A tyrosine near the N terminus marks one edge of the site on this target, the bifunctional nicotinamide mononucleotide adenylyltransferase/ADP-ribose pyrophosphatase from Pseudomonadota. Beyond it lie largely hydrophobic strands, which a 72-residue minibinder covers with its second and third helices.

Target: MNYPRVGIGVLIFNNNKLLLGQRLGEHGHLTWGPPGGHLELGETFEMCAIRETQEETGLIISSPKVVAITNDVFDKERKHYVSIFLKAEYPSNQAIHIMEHDKVISWQWFSLHSLPEPLFLPLEHLIQEGYFMHNKGVTQYSSY

Starting binder: DKDKDKKDKDKDDEEVWKEQLKLVIKAIKELVKKGKVNAKSIKKVIKSLLQWFKGHDPEYVKDLQKLLKALQ

Computed backbone of the complex, before any changes:
């Protein structure tokens, strides 16, 4: 029986810009997504977010917070994820590195109004469900 | 060895998923409580999970149905 995996996506903000990388891999190839990965046995979502961010970017984030959950089916790849998104602020004075050159081409900052295409499916779902919707102010996502 | 080992891994993966599902449900409850996720997004996730779990462990289906009902 094939059960969905729990995936983690870490939304790292620097002012009103979001950190995204262009993916290399079996699913989401050449799409833009945040740092993240699979939840491992015994991890909390927060532990996973900190671990995956450091492994992929070298950044050491603190106090990531769960902000959204999506259900994501990759039909072609026959993969199914429940994706947990956590928010973190960019830790000042830290350089961003491409730590896993076989998994991501580059890390770049994008304005929330000028996101790249194509987006990694879980991030696309998050946006379609209104997480980044500007609702009489810019801060709805930046407050959490 | 691979067929038998694969079946044992699939069973272990299901048990891991069941434990991780409890964490997911807890996170959904906390997000609703804090008012950080609109109910439409959470209902969509729950409905998608229910569709996947139809015909599986009734405990998971019952928990998800109760949570969905509480959001109405």
């Amino acid at each position: 029986m094939n059960y969905p995996r729990v995936g983690i996506g870490v939304l790292i903000f620097n002012n009103n810009k979001l950190l995204l990388g262009q993916r290399l891999g079996e699913h989401g190839h050449l799409t833009w997504g945040p740092p993240g990965g699979h939840l491992e046995l015994g991890e909390t979502f927060e532990m996973c977010a900190i671990r995956e961010t450091q492994e992929e970017t070298g950044l050491i984030i603190s106090s990531p917070k769960v902000v959204a959950i999506t259900n994501d089916v990759f039909d072609k790849e026959r993969k199914h994820y429940v994706s947990i998104f956590l928010k973190a602020e960019y830790p000042s004075n830290q350089a961003i590195h491409i730590m896993e050159h076989d998994k991501v081409i580059s890390w770049q900052w994008f304005s929330l109004h000028s996101l790249p295409e194509p987006l990694f499916l879980p991030l696309e779902h998050l946006i379609q469900e209104g997480y980044f919707m500007h609702n009489k102010g810019v801060t709805q996502y930046s407050s959490y | 060895d691979k067929d038998k080992d694969k079946k044992d891994k699939d069973k272990d993966d299901e048990e891991v998923w069941k434990e991780q599902l409890k964490l997911v449900i807890k996170a959904i409850k906390e997000l609703v409580k804090k008012g950080k996720v609109n109910a439409k997004s959470i209902k969509k996730v729950i409905k998608s999970l229910l569709q996947w779990f139809k015909g599986h462990d009734p405990e998971y289906v019952k928990d998800l149905q109760k949570l969905l009902k509480a959001l109405q």

All structures and binding changes here come from a computer model's assessment of each interface, not from measurement. Each round mutates the parent, the best binder so far.

Q: Binder Glu14 lies against target Tyr3 and hydrogen-bonds to it, while loop residue Val37 grazes target Val67. What are E14K and V37I likely to do to binding?

A: Likely nothing, so the parent stays. Lys14 loses the hydrogen bond but still meets the tyrosine, suggesting that this bond is dispensable. Ile37 remains peripheral.

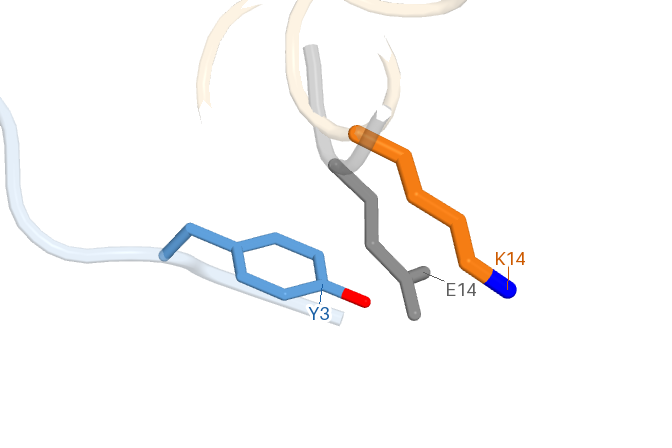
E14K beside target Tyr3, with the old side chain gray, the new one orange and the target blue. Throughout, dashed lines are the polar contacts of just the one model drawn; the discussion ignores those that don't recur across predictions.

Q: Binder Lys18, in helix 2, has no lasting target contact. Would K18H be a gain or a loss for binding?

A: Neither one, as predicted. The pose shifts, but His18 also finds no steady partner, which probably explains the tolerance.

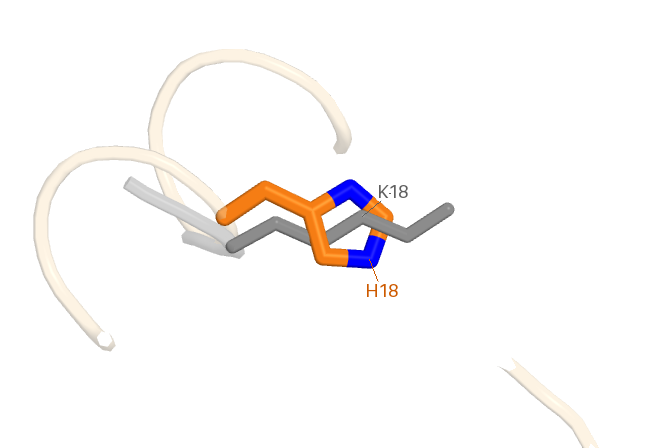
K18H, with no target residue near enough to draw.

Q: In helix 2, Leu23 touches target Phe45 and Ile28 touches target Ile69. Is the L23I/I28F variant a stronger binder than the parent?

A: No, it is predicted to be weaker. Phe28 reaches target Phe45, Ile69 and Ile84, but Ile23 only skims Phe45, and binder Val16, Val24 and Leu31 lose contacts. The bulky ring may unsettle its neighbors, though either mutation could be responsible.

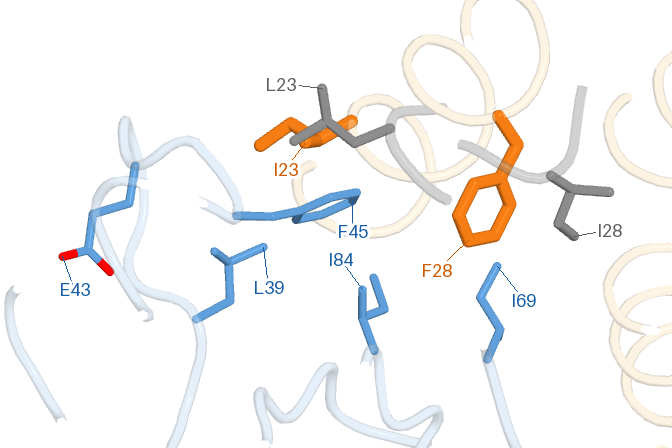
I28F and L23I among target Leu39, Glu43, Phe45, Ile69 and Ile84.

Q: Binder Gln20 rests against target Val6 and Leu39, hydrogen-bonding to the latter's backbone, while loop residue Lys36 brushes target Val67. Does the Q20D/K36L variant bind more tightly than the parent?

A: No; modelled binding is weaker. Asp20 hardly reaches target Val6, Leu36 grazes target Val67 and Tyr144, and the pose moves. Aspartate is plausibly too short for the backbone bond and too charged for this nonpolar patch.

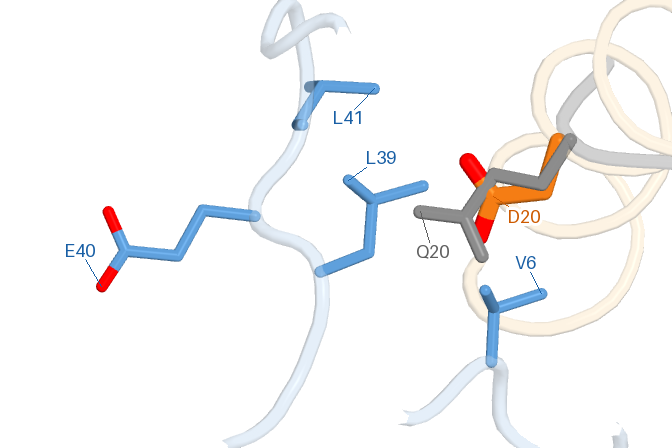
Q20D near target Val6, Leu39, Glu40 and Leu41.

Q: Leu31, in helix 2, nestles against the target strand from Val66 to Ile69. Lys44, in helix 3, forms a salt bridge with target Glu129. Do L31A and K44R bring about stronger binding?

A: No, predicted binding weakens sharply. The binder cannot be placed reliably, so its new contacts are unknown. Arginine keeps the positive charge, making the loss of leucine's bulk the likelier cause.

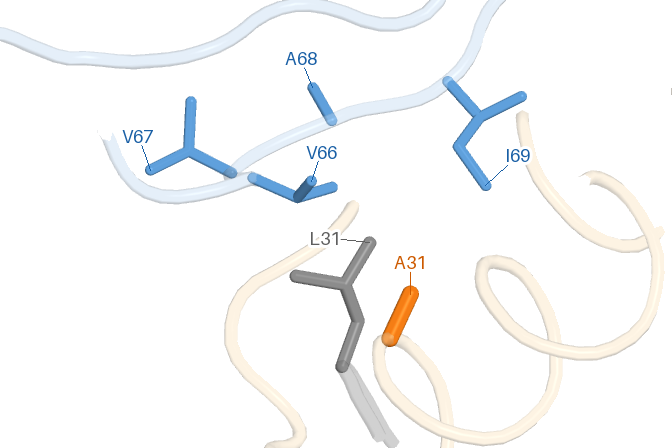
L31A with target Val66, Val67, Ala68 and Ile69.

Q: Beside that salt-bridging Lys44, binder Val45 touches target Ile69 and Thr70. What are K44M and V45I likely to do to binding?

A: Likely nothing. Met44 has no steady contact, Ile45 adds target Asn71, and binder Asn38 and Ser41 form new hydrogen bonds with target Glu129. Either the salt bridge matters little or these gains offset its loss.

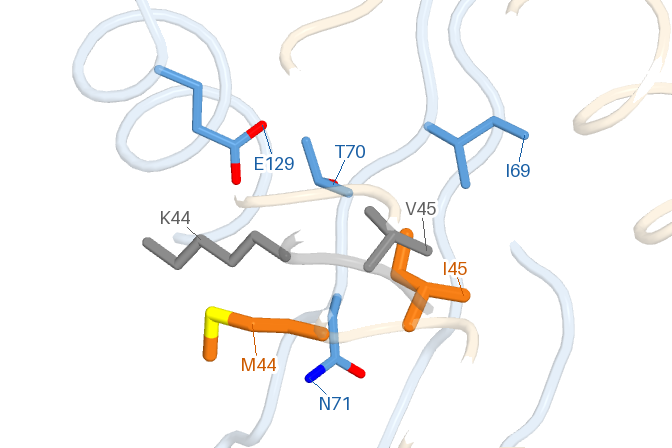
V45I and K44M near target Ile69, Thr70, Asn71 and Glu129.

Q: Binder Glu14 meets target Tyr3, Val24 meets target Val82, and Leu31 covers the target's Val66 to Ile69 strand. Would E14D, V24N and L31F together be a gain or a loss?

A: A large predicted loss, with no dependable pose. A polar asparagine on a hydrophobic surface or an oversized ring against the strand could each be to blame.

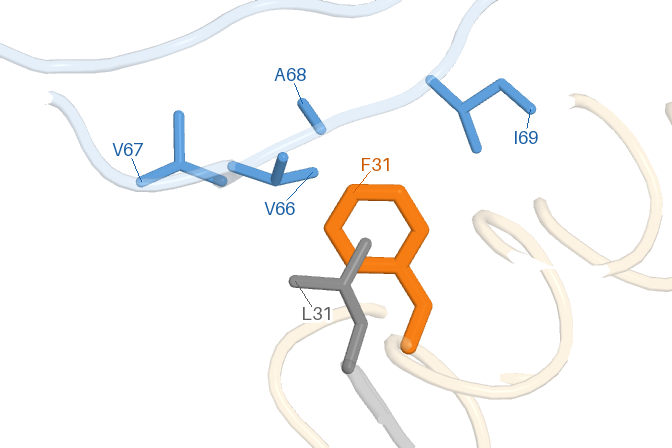
L31F with target Val66 through Ile69.

Q: Now L31A alone trims the leucine lying on that strand. Is this variant a stronger binder than the parent?

A: No, it is predicted to be far weaker, and again no clear arrangement emerges. This isolates binder position 31: alanine's methyl group apparently cannot replace leucine's hydrophobic contact.

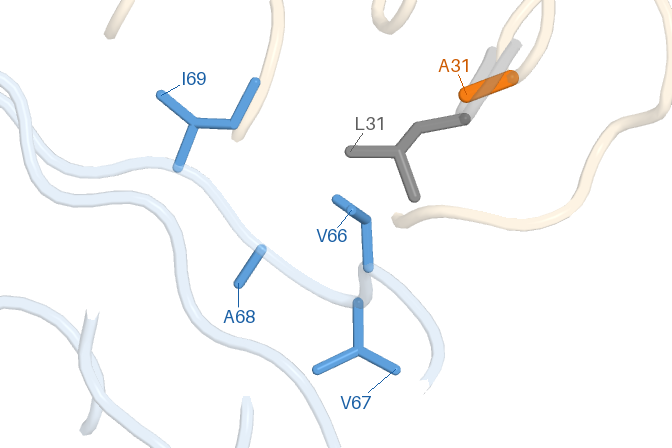
L31A beside the target strand from Val66 to Ile69.

Q: The parent still pairs Lys44 with target Glu129, and Val45 with target Ile69 and Thr70. Does the K44Y/V45L variant bind more tightly?

A: No, computed binding is essentially unchanged. Tyr44 just brushes target Asn71, while Leu45 meets target Ile69, Asn71 and Val82. The salt bridge again looks expendable, and position 45 seems to accept various branched hydrophobic residues.

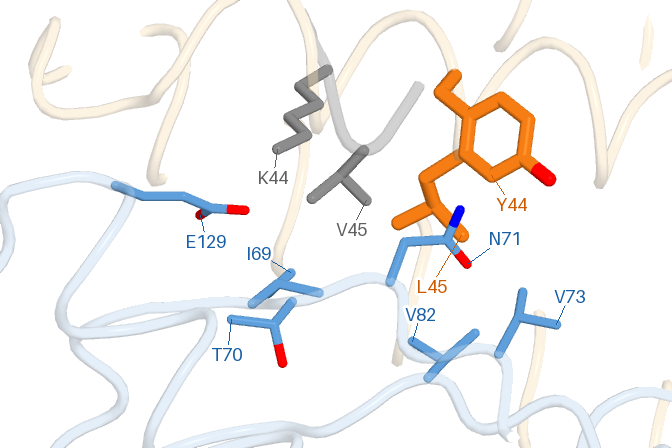
V45L and K44Y among target Ile69, Thr70, Asn71, Val73, Val82 and Glu129.

Q: Binder Phe53, in helix 3, leans on target Tyr3. Does F53T bring about stronger binding?

A: Yes, stronger binding is predicted, and this variant becomes the parent. Thr53 makes no steady contact itself, but binder Ser48 gains a hydrogen bond to target His80, and binder Asn38 gains one to the backbone of target Glu129. Removing the ring may let helix 3 settle more favorably.

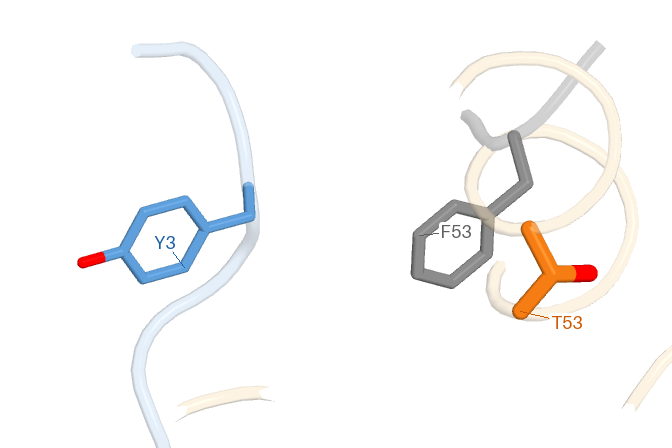
F53T beside target Tyr3.

Q: Binder Gln20 touches target Val6 and Leu39 and bonds to the Leu39 backbone, while binder Trp52 covers target Asn2, Tyr3 and Pro4. What are Q20H and W52Y likely to do to binding?

A: Likely enhance it, and both are carried forward. His20 keeps the packing without the backbone bond. Tyr52 touches target Tyr3, Pro4 and His80 and hydrogen-bonds to the histidine. A smaller ring with a hydroxyl may suit this partly polar edge, but neither mutation is tested alone.

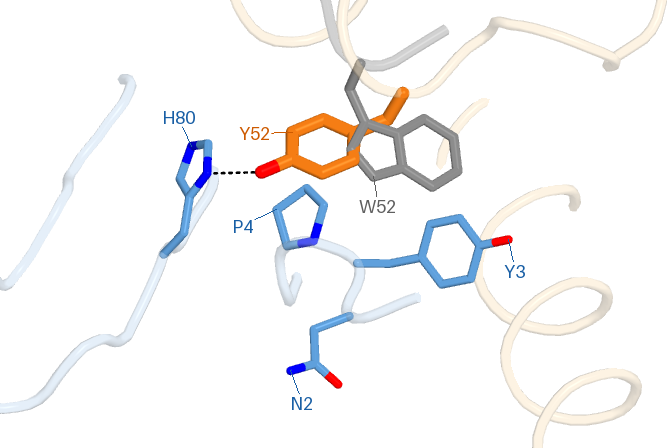
W52Y among target Asn2, Tyr3, Pro4 and His80.

Q: Along helix 2, Glu14 touches target Tyr3, Leu23 touches target Phe45, and Leu31 spans target Val66 to Ile69. Would E14S, L23V and L31P be a gain or a loss?

A: A severe predicted loss, leaving no trustworthy pose. All three side chains shrink, and proline probably both distorts the helix and gives up the strand contact.

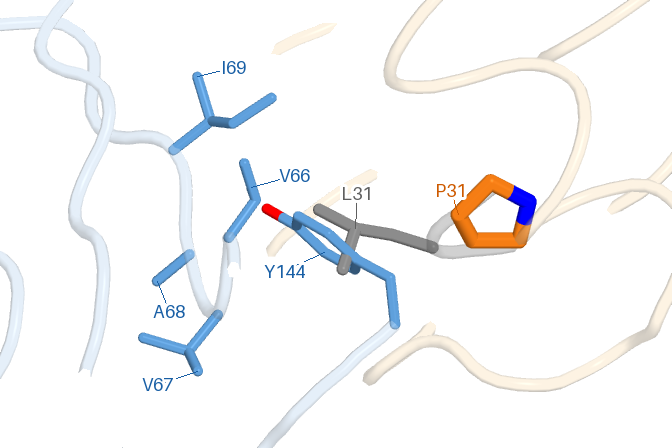
L31P with target Val66 through Ile69 and Tyr144.

Q: Binder Leu23 and Leu31 retain those contacts, and Lys36 now grazes target Tyr144. Is the L23M/L31I/K36L variant a stronger binder than the parent?

A: Yes, it is predicted to be stronger and becomes the parent. The binder shifts: Met23 lies along target Leu39, Glu40 and Leu41, Ile31 meets target Phe45 and Ile84, and Leu36 skims target Val66 and Val67. Changing shape while keeping hydrophobic bulk may seat helix 2 better, though the credit belongs to the set.

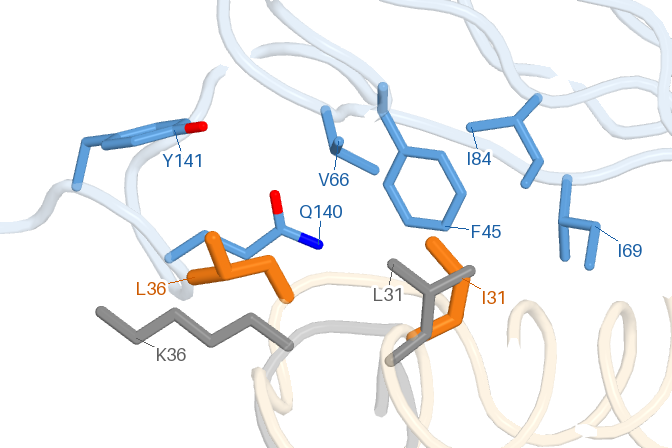
L31I and K36L, with the old binder laid onto the new pose, near target Phe45, Val66, Ile69, Ile84, Gln140 and Tyr141.

Q: Binder Trp17 covers target Asn2, Tyr3 and Pro4, and Val37 now sits against target Ala68 and Ile69. Does the W17M/V37Q variant bind more tightly?

A: No; expected binding is weaker. In a shifted pose, Gln37 touches target Ala68 and hydrogen-bonds to the Ile69 backbone, while Met17 retains only target Tyr3. The new bond seemingly cannot repay the lost packing.

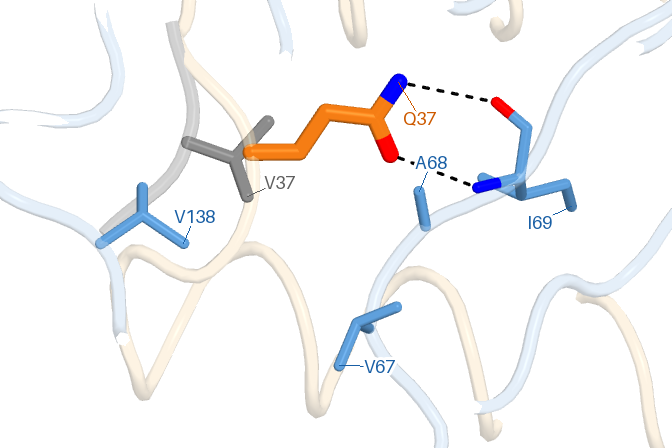
V37Q, with the old binder laid onto the new pose, near target Val67, Ala68, Ile69 and Val138.

Q: Binder Ile31 contacts target Phe45 and Ile84, while binder Val45 contacts target Ile69, Asn71 and Val82. Do I31L and V45I bring about stronger binding?

A: No, modelled binding weakens. Leu31 returns to target Val66 through Ile69, Ile45 meets target Ile69 and Thr70, and several earlier contacts reappear. This suggests that Ile31 helps hold the newer pose, although V45I may share the blame.

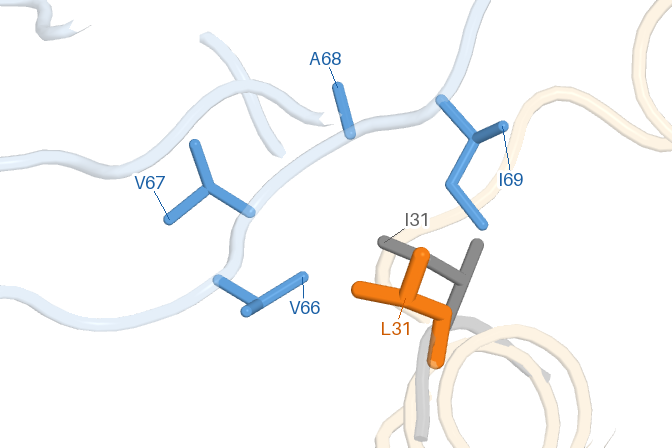
I31L, with the old binder laid onto the new pose, beside target Val66 through Ile69.

Q: Binder His20 now lies against target Tyr3 and Arg5. What is H20K likely to do to binding?

A: Likely diminish it. Lys20 keeps only the tyrosine contact, and binder Leu21 loses target Pro4. A flexible, positively charged chain probably fits beside the arginine less well than a mostly neutral ring.

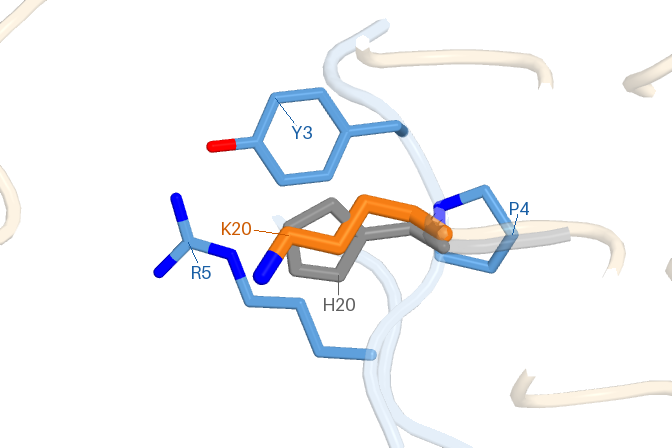
H20K near target Tyr3, Pro4 and Arg5.

The best design comes from round 13 and carries Q20H, L23M, L31I, K36L, W52Y and F53T. Its interface is modelled with confidence, and it is predicted to bind far better than the start.

Final binder: DKDKDKKDKDKDDEEVWKEHLKMVIKAIKEIVKKGLVNAKSIKKVIKSLLQYTKGHDPEYVKDLQKLLKALQ

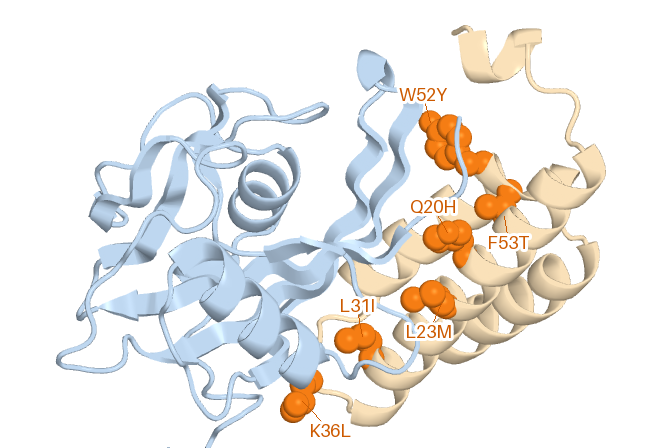
The final complex, with the target pale blue, the binder pale orange and side chains that differ from the start as orange spheres.

The predictions favor a substantial aliphatic side chain at binder position 31, best seen as isoleucine against target Phe45 and Ile84, together with Met23 along target Leu39 to Leu41. Binder Val24, Ala27, Val37, Val45 and Leu49 extend this hydrophobic face. Around the target's N terminus, they favor rings at binder Trp17, His20 and Tyr52, but threonine over phenylalanine at position 53. Polar contacts complete the interface, with binder Lys34 reaching target Glu46, Ser48 reaching target Asn71, and Ser41 and Lys44 reaching target Glu129, though the Lys44 salt bridge appears replaceable in the earlier pose.

The clearest things to avoid are alanine at binder position 31 and lysine at 20. Proline or phenylalanine at 31, aspartate at 20, asparagine at 24, phenylalanine at 28 and methionine at 17 also look unfavorable, although each is tried only alongside other mutations.